# Designing a minibinder for a thymidylate kinase-like protein

The target is a thymidylate kinase-like domain-containing protein from the unclassified Parcubacteria group, possibly just one domain of it: MITIIEGVDGTGKSTLCQNLVRNLGGIVYATPPKILTEERKKIDRFSSPQESFAFYSRGIEIAFAEINQLSKLHRCIFVDRYWISTVATHLALGAKIEVAEMVKYEDPNFFTVFLTINIKKQSLRFSKRGMTDGDQKLLKHFDEVQDNFCRLIKSHCRSHLVVDTSEFSEIEVCSLVLKYLKPRL

The starting design is a 66-residue minibinder: MEKIIKEFEDAMKDAPSPAKLHLSVIIWEFKNSDDDEGAIQFAKDSLELLREDFGDSFDYLEELLN

Nothing here is measured in a lab, and every structure and outcome is a computed prediction.

The site on the target combines a strand (H160 to D164), a loop bearing F168, and helical residues that include C150, K154, E172, L176, K179 and Y180. The binder's second helix lays L21, V25 and W28 against nonpolar parts of this surface, while its third helix faces the target's K179 and Y180. Each variant is made from the best design so far, called the parent sequence, and is compared with it.

## 1. What happens with V25->S in the binder's second helix?

The modelled interface deteriorates. V25 rests against the target's L161 and L176, whereas serine gives up those contacts and forms a hydrogen bond to the backbone of the target's V162. Elsewhere, the binder's S17 gains contact with the target's F168, and its H22 loses contact with K179. A small polar group probably cannot make up for the nonpolar surface that valine buries between two leucines. The parent sequence stays as it is.

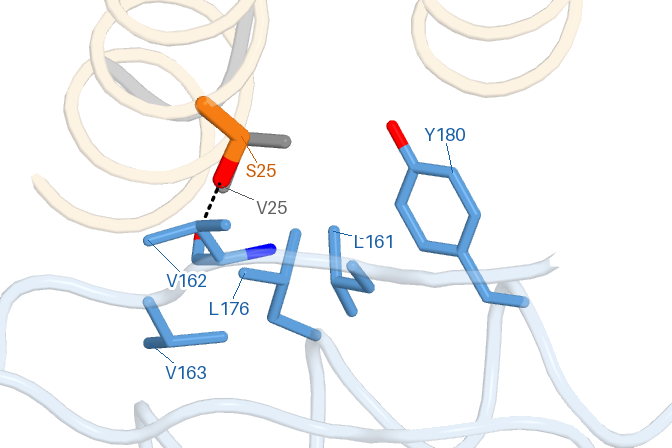
V25->S near the target's L161, V162 and L176, with the old side chain in gray, the new one in orange and target residues in blue. Throughout, dashed lines are the polar contacts of just the one model drawn; the description keeps to bonds found in a majority of the models.

## 2. How does the binder respond to L21->Q?

This variant is expected to be a much weaker binder. L21, in the second helix, nestles among the target's F168, E172 and L176. Glutamine reaches all three and adds a hydrogen bond to the backbone of E172, so the contacts alone do not explain the drop. The likely cost is chemical: an amide sheds water to enter a largely oily pocket, and the new bond may not repay that. Leucine is kept.

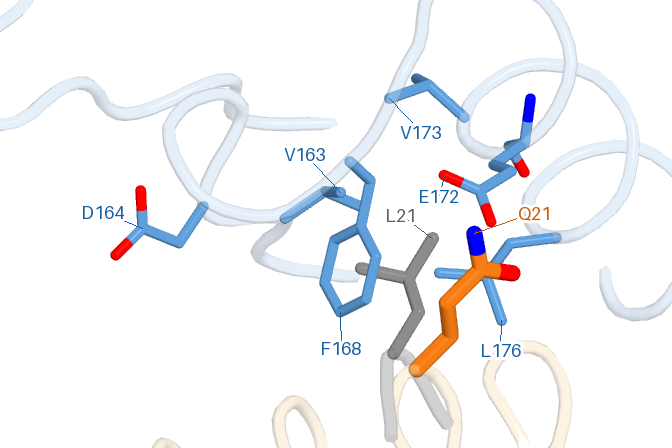
L21->Q among the target's V163, F168, E172 and L176.

## 3. What do E29->Q and L50->F do together?

The modelled interface improves. In the binder's second helix, Q29 keeps the hydrogen bond that glutamate makes to the target's H160, now without a negative charge. In the third helix, L50 has no lasting contact with the target, but phenylalanine reaches its L176 and Y180. A broad ring plausibly suits this leucine and tyrosine surface, although the changes arrive together and neither can be given the credit. Both are carried into the new parent sequence.

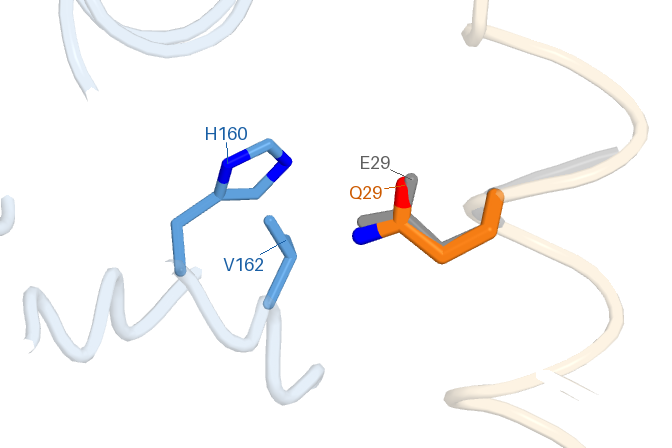
E29->Q beside the target's H160 and V162.

## 4. What comes of S46->M in the binder's third helix?

The variant scores far below the parent sequence. S46 both touches the target's Y180 and forms a hydrogen bond with it. Methionine keeps the contact but loses the bond. The binder's L49 also gains contact with the target's K179, while its V25 loses V163. This spot seems to need a small polar partner for the tyrosine, and a long side chain may nudge the helices out of place. Serine stays.

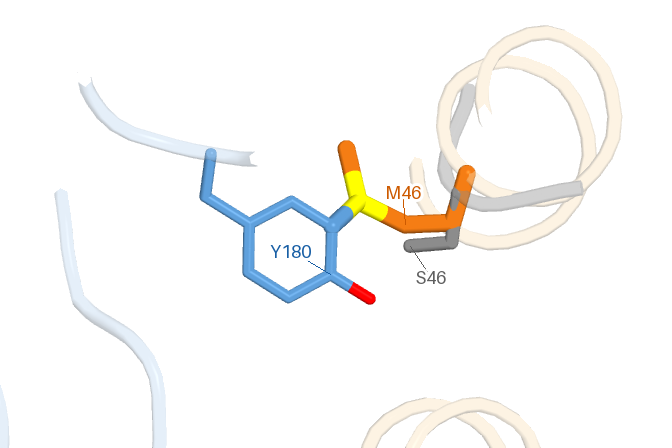
S46->M next to the target's Y180.

## 5. How does the pair L21->V and F42->W fare?

The combination is computed to be highly unfavorable. The shorter valine still meets the target's F168 and L176 but no longer reaches E172. In the binder's third helix, tryptophan keeps phenylalanine's contact with the target's Y180 and extends to L161. The binder's S24 and V25 also pick up the target's F168 and L176, respectively. Valine may underfill its pocket, or tryptophan may crowd its neighbors, and this variant cannot separate the two. Neither change is kept.

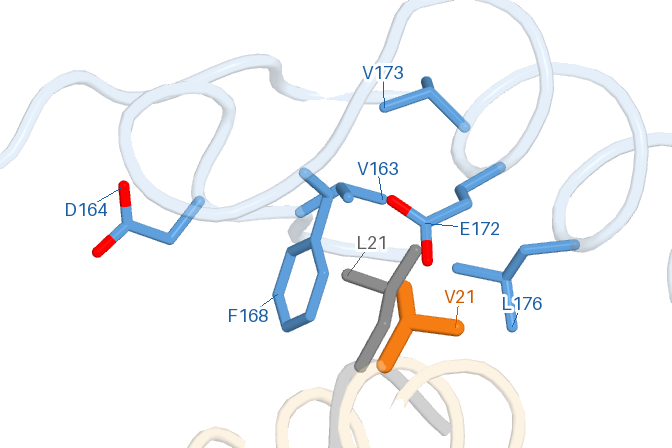
L21->V with the target's F168, E172 and L176 around it.

## 6. What follows from L21->F combined with F50->L?

By the model, this variant is far less likely to bind. In the parent sequence, L21 sits against the target's F168, E172 and L176, and F50 against its L176 and Y180. The variant has no reliably predicted placement on the target, so its contacts cannot be read. A rigid ring may be too bulky at position 21, but the return to leucine at position 50 could also contribute. Both changes are dropped.

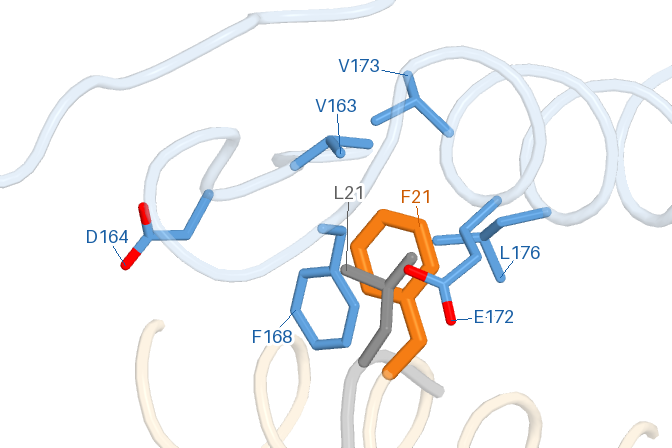
L21->F near the target's V163, F168, E172 and L176.

## 7. Where do L21->Y and W28->I leave the binder?

They leave it scoring far below the parent sequence. There, L21 occupies the pocket by the target's F168, and W28, further along the same helix, spreads over the target's C150, K154 and V162. How the variant sits on the target is too uncertain to describe. Tyrosine could overfill the pocket, and isoleucine offers much less surface than tryptophan, but both explanations are conjecture. The parent sequence is unchanged.

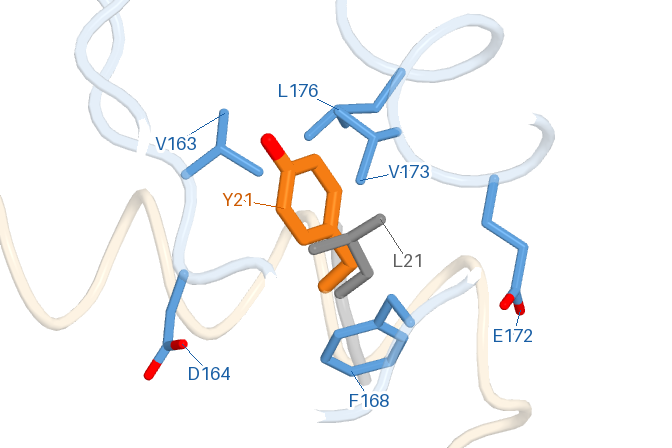
L21->Y, with the variant laid onto the earlier design's pose, near the target's F168, E172 and L176.

## 8. What is the effect of L21->N on the binder?

The modelled interface deteriorates sharply. Asparagine keeps leucine's contacts with the target's F168 and L176, and trades the close fit against E172 for a hydrogen bond to that residue's backbone. The binder's V25 shifts too, gaining the target's Y180 and losing V163. Asparagine is close to leucine in size, so this result, alongside glutamine's, suggests that polarity is itself costly here. L21 remains.

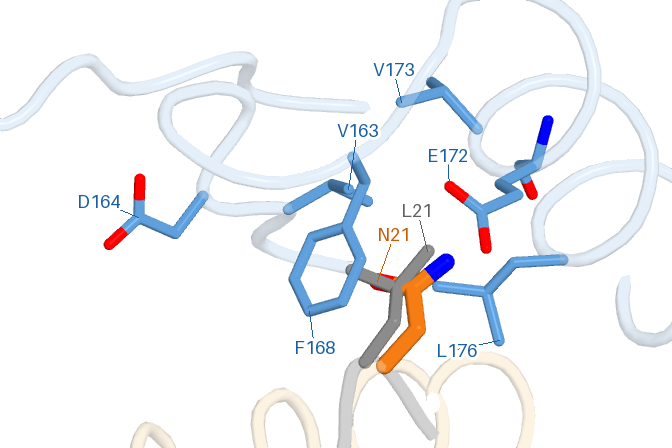
L21->N among the target's F168, E172, V173 and L176.

## 9. What happens when P18->V accompanies F50->V?

The result is expected to be a weaker binder. At position 18, early in the binder's second helix, proline and valine both just graze the target's E172. At position 50, valine loses the ring's contacts with the target's L176 and Y180, though the neighboring L49 gains K179. The shorter reach at 50 is a plausible cause, but removing proline could also alter the start of the helix. Neither change goes forward.

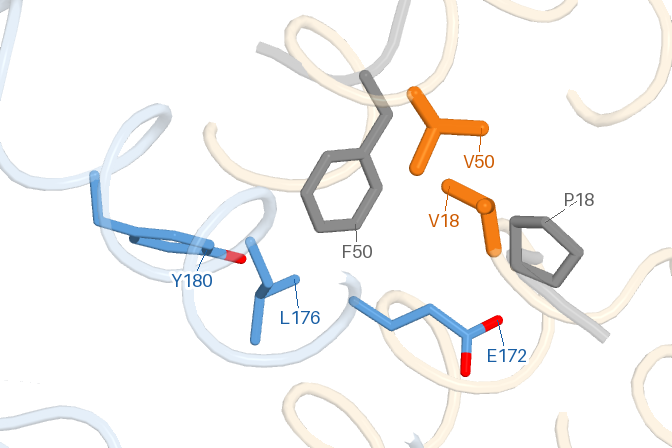
F50->V and P18->V, with the target's E172, L176 and Y180.

## 10. What does D10->E do in the binder's first helix?

The variant scores about level with the parent sequence. Neither aspartate nor glutamate makes a persistent contact with the target from this position. Lengthening a side chain away from the interface while keeping its charge presumably gives the target little to sense. D10 is retained.

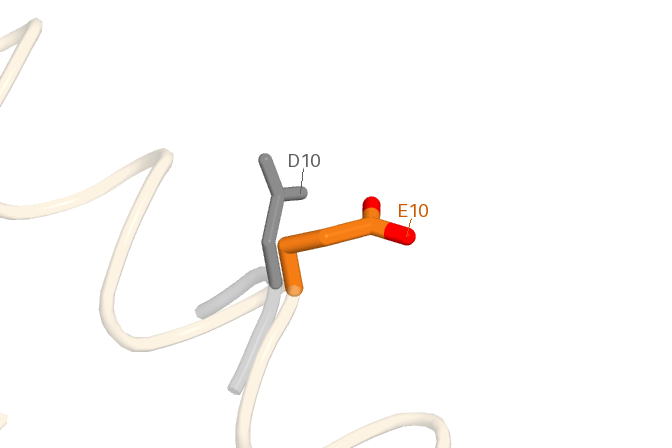
D10->E, with no target residue close enough to be drawn.

## 11. How does H22->L play out in the binder's second helix?

By the model, the variant is more likely to bind. Histidine leans on the target's L176, while leucine only brushes L176 and Y180, so its own contacts do not explain the gain. Nearby, the binder's L49 and F50 both come to rest against the target's K179, and the binder's E52 loses its salt bridge to that lysine. A nonpolar residue at 22 may let the third helix settle more favorably along the lysine's hydrocarbon stem. L22 becomes part of the parent sequence.

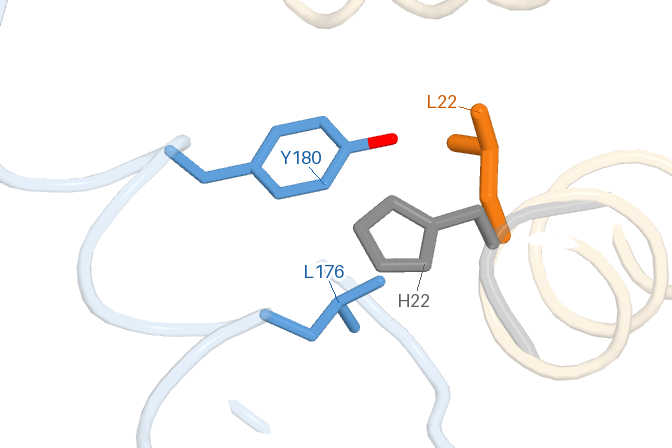
H22->L beside the target's L176 and Y180.

## 12. What is the result of F50->Y in the binder?

The modelled interface is about as good as before. F50 now touches the target's L176, K179 and Y180, whereas tyrosine holds on to K179 alone. The contacts do not explain why this loss costs so little. Either aromatic ring appears acceptable, which cautions against treating each contact made by F50 as essential. Phenylalanine stays in the parent sequence.

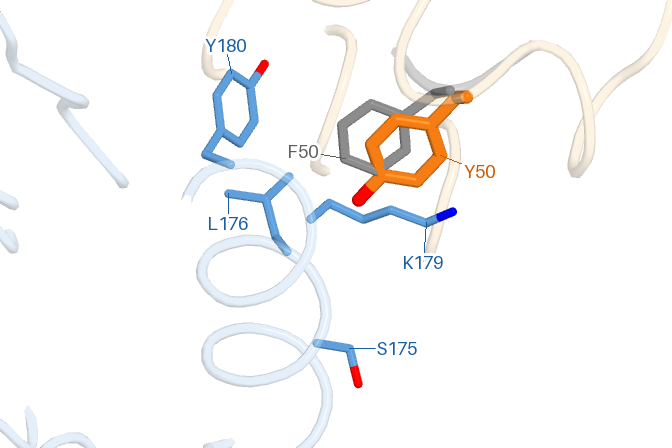
F50->Y near the target's S175, L176, K179 and Y180.

## 13. What does D34->E do in a loop of the binder?

The change is computed to be roughly neutral. D34 forms a salt bridge with the target's K154 in the starting design, but in the parent sequence it only skims that lysine. Glutamate makes no lasting contact at all. This loop position probably contributes little by now, and the change is not adopted.

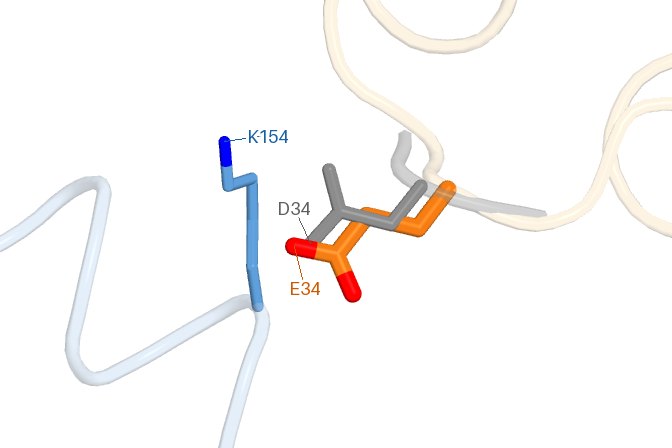
D34->E near the target's K154.

## 14. How does the binder fare with L49->V?

The variant scores below the parent sequence. L49, in the third helix, lies against the target's K179 and Y180 and makes a backbone hydrogen bond with K179. Valine still touches K179 but loses both the bond and the tyrosine contact. Its shorter reach and poorer fit in helices may together loosen this edge of the interface. Leucine is kept.

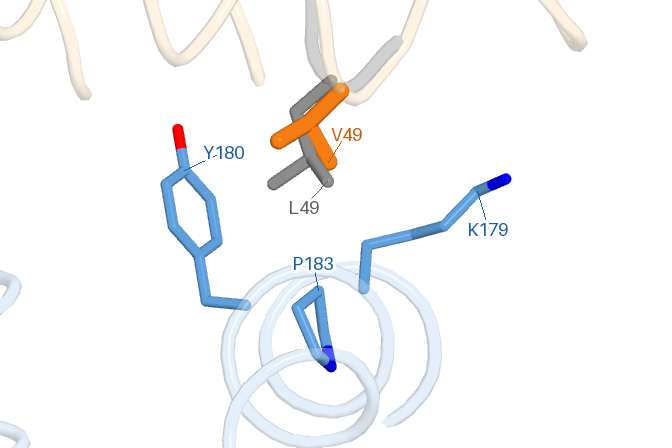
L49->V beside the target's K179, Y180 and P183.

## 15. What do S17->G and L22->H do as a pair?

Together they are computed to be unfavorable. S17, at the start of the binder's second helix, forms a hydrogen bond with the target's E172, while glycine loses it and only grazes F168. Histidine at 22 leans on the target's L176 again and restores the earlier arrangement at K179: the binder's E52 regains its salt bridge, and L49 and F50 lose their close contacts. Undoing H22->L could account for the decline by itself, so the cost of glycine is unclear. Neither change is kept.

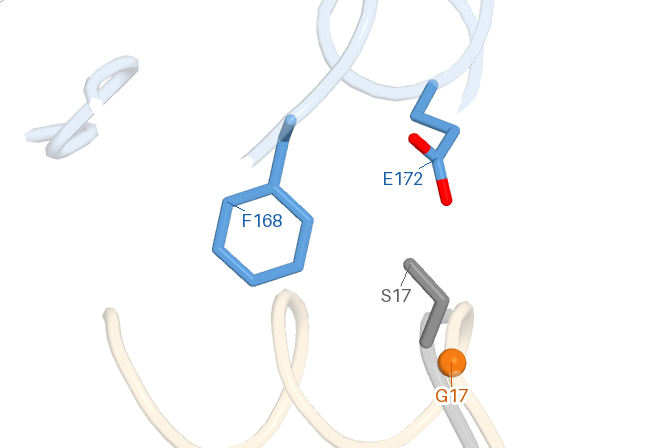
S17->G near the target's F168 and E172.

## What does this target want from a binder?

The best design overall carries H22->L, E29->Q and L50->F. It scores far above the starting design, and its interface is predicted with confidence.

Its sequence is: MEKIIKEFEDAMKDAPSPAKLLLSVIIWQFKNSDDDEGAIQFAKDSLELFREDFGDSFDYLEELLN

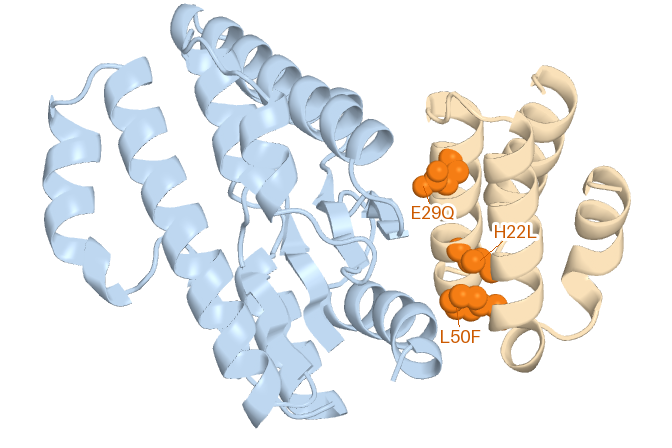
The whole final complex, with the target in pale blue, the binder in pale orange and the side chains that differ from the start as orange spheres.

The predictions favor a nonpolar core along the binder's second helix. Leucine at 21 fits among the target's F168, E172 and L176, and every variant replacing it scores far lower, although only the polar replacements are tried alone. Valine is preferred to serine at 25, by the target's L161 and V163, and leucine to histidine at 22. W28 covers the target's C150 and V162, but is never changed on its own.

On the third helix, the predictions favor a small hydrogen-bonding serine at 46 facing the target's Y180, leucine at 49 against K179 and Y180, and probably an aromatic ring at 50, where phenylalanine and tyrosine perform alike. Around the rim, the binder's S17, Q29, N32 and D53 make polar contacts with the target's E172, H160, K154 and K179, respectively, though their separate worth is untested. Swapping one acid for the other at 10 or 34 makes little computed difference.

The predictions argue against polar side chains at 21 and 25, even when they add a hydrogen bond, and against a long nonpolar residue at 46 or a shorter one at 49. Large rings at 21 are also suspect. This target appears to reward nonpolar side chains that fit closely, with polar groups kept where they have a suitable partner.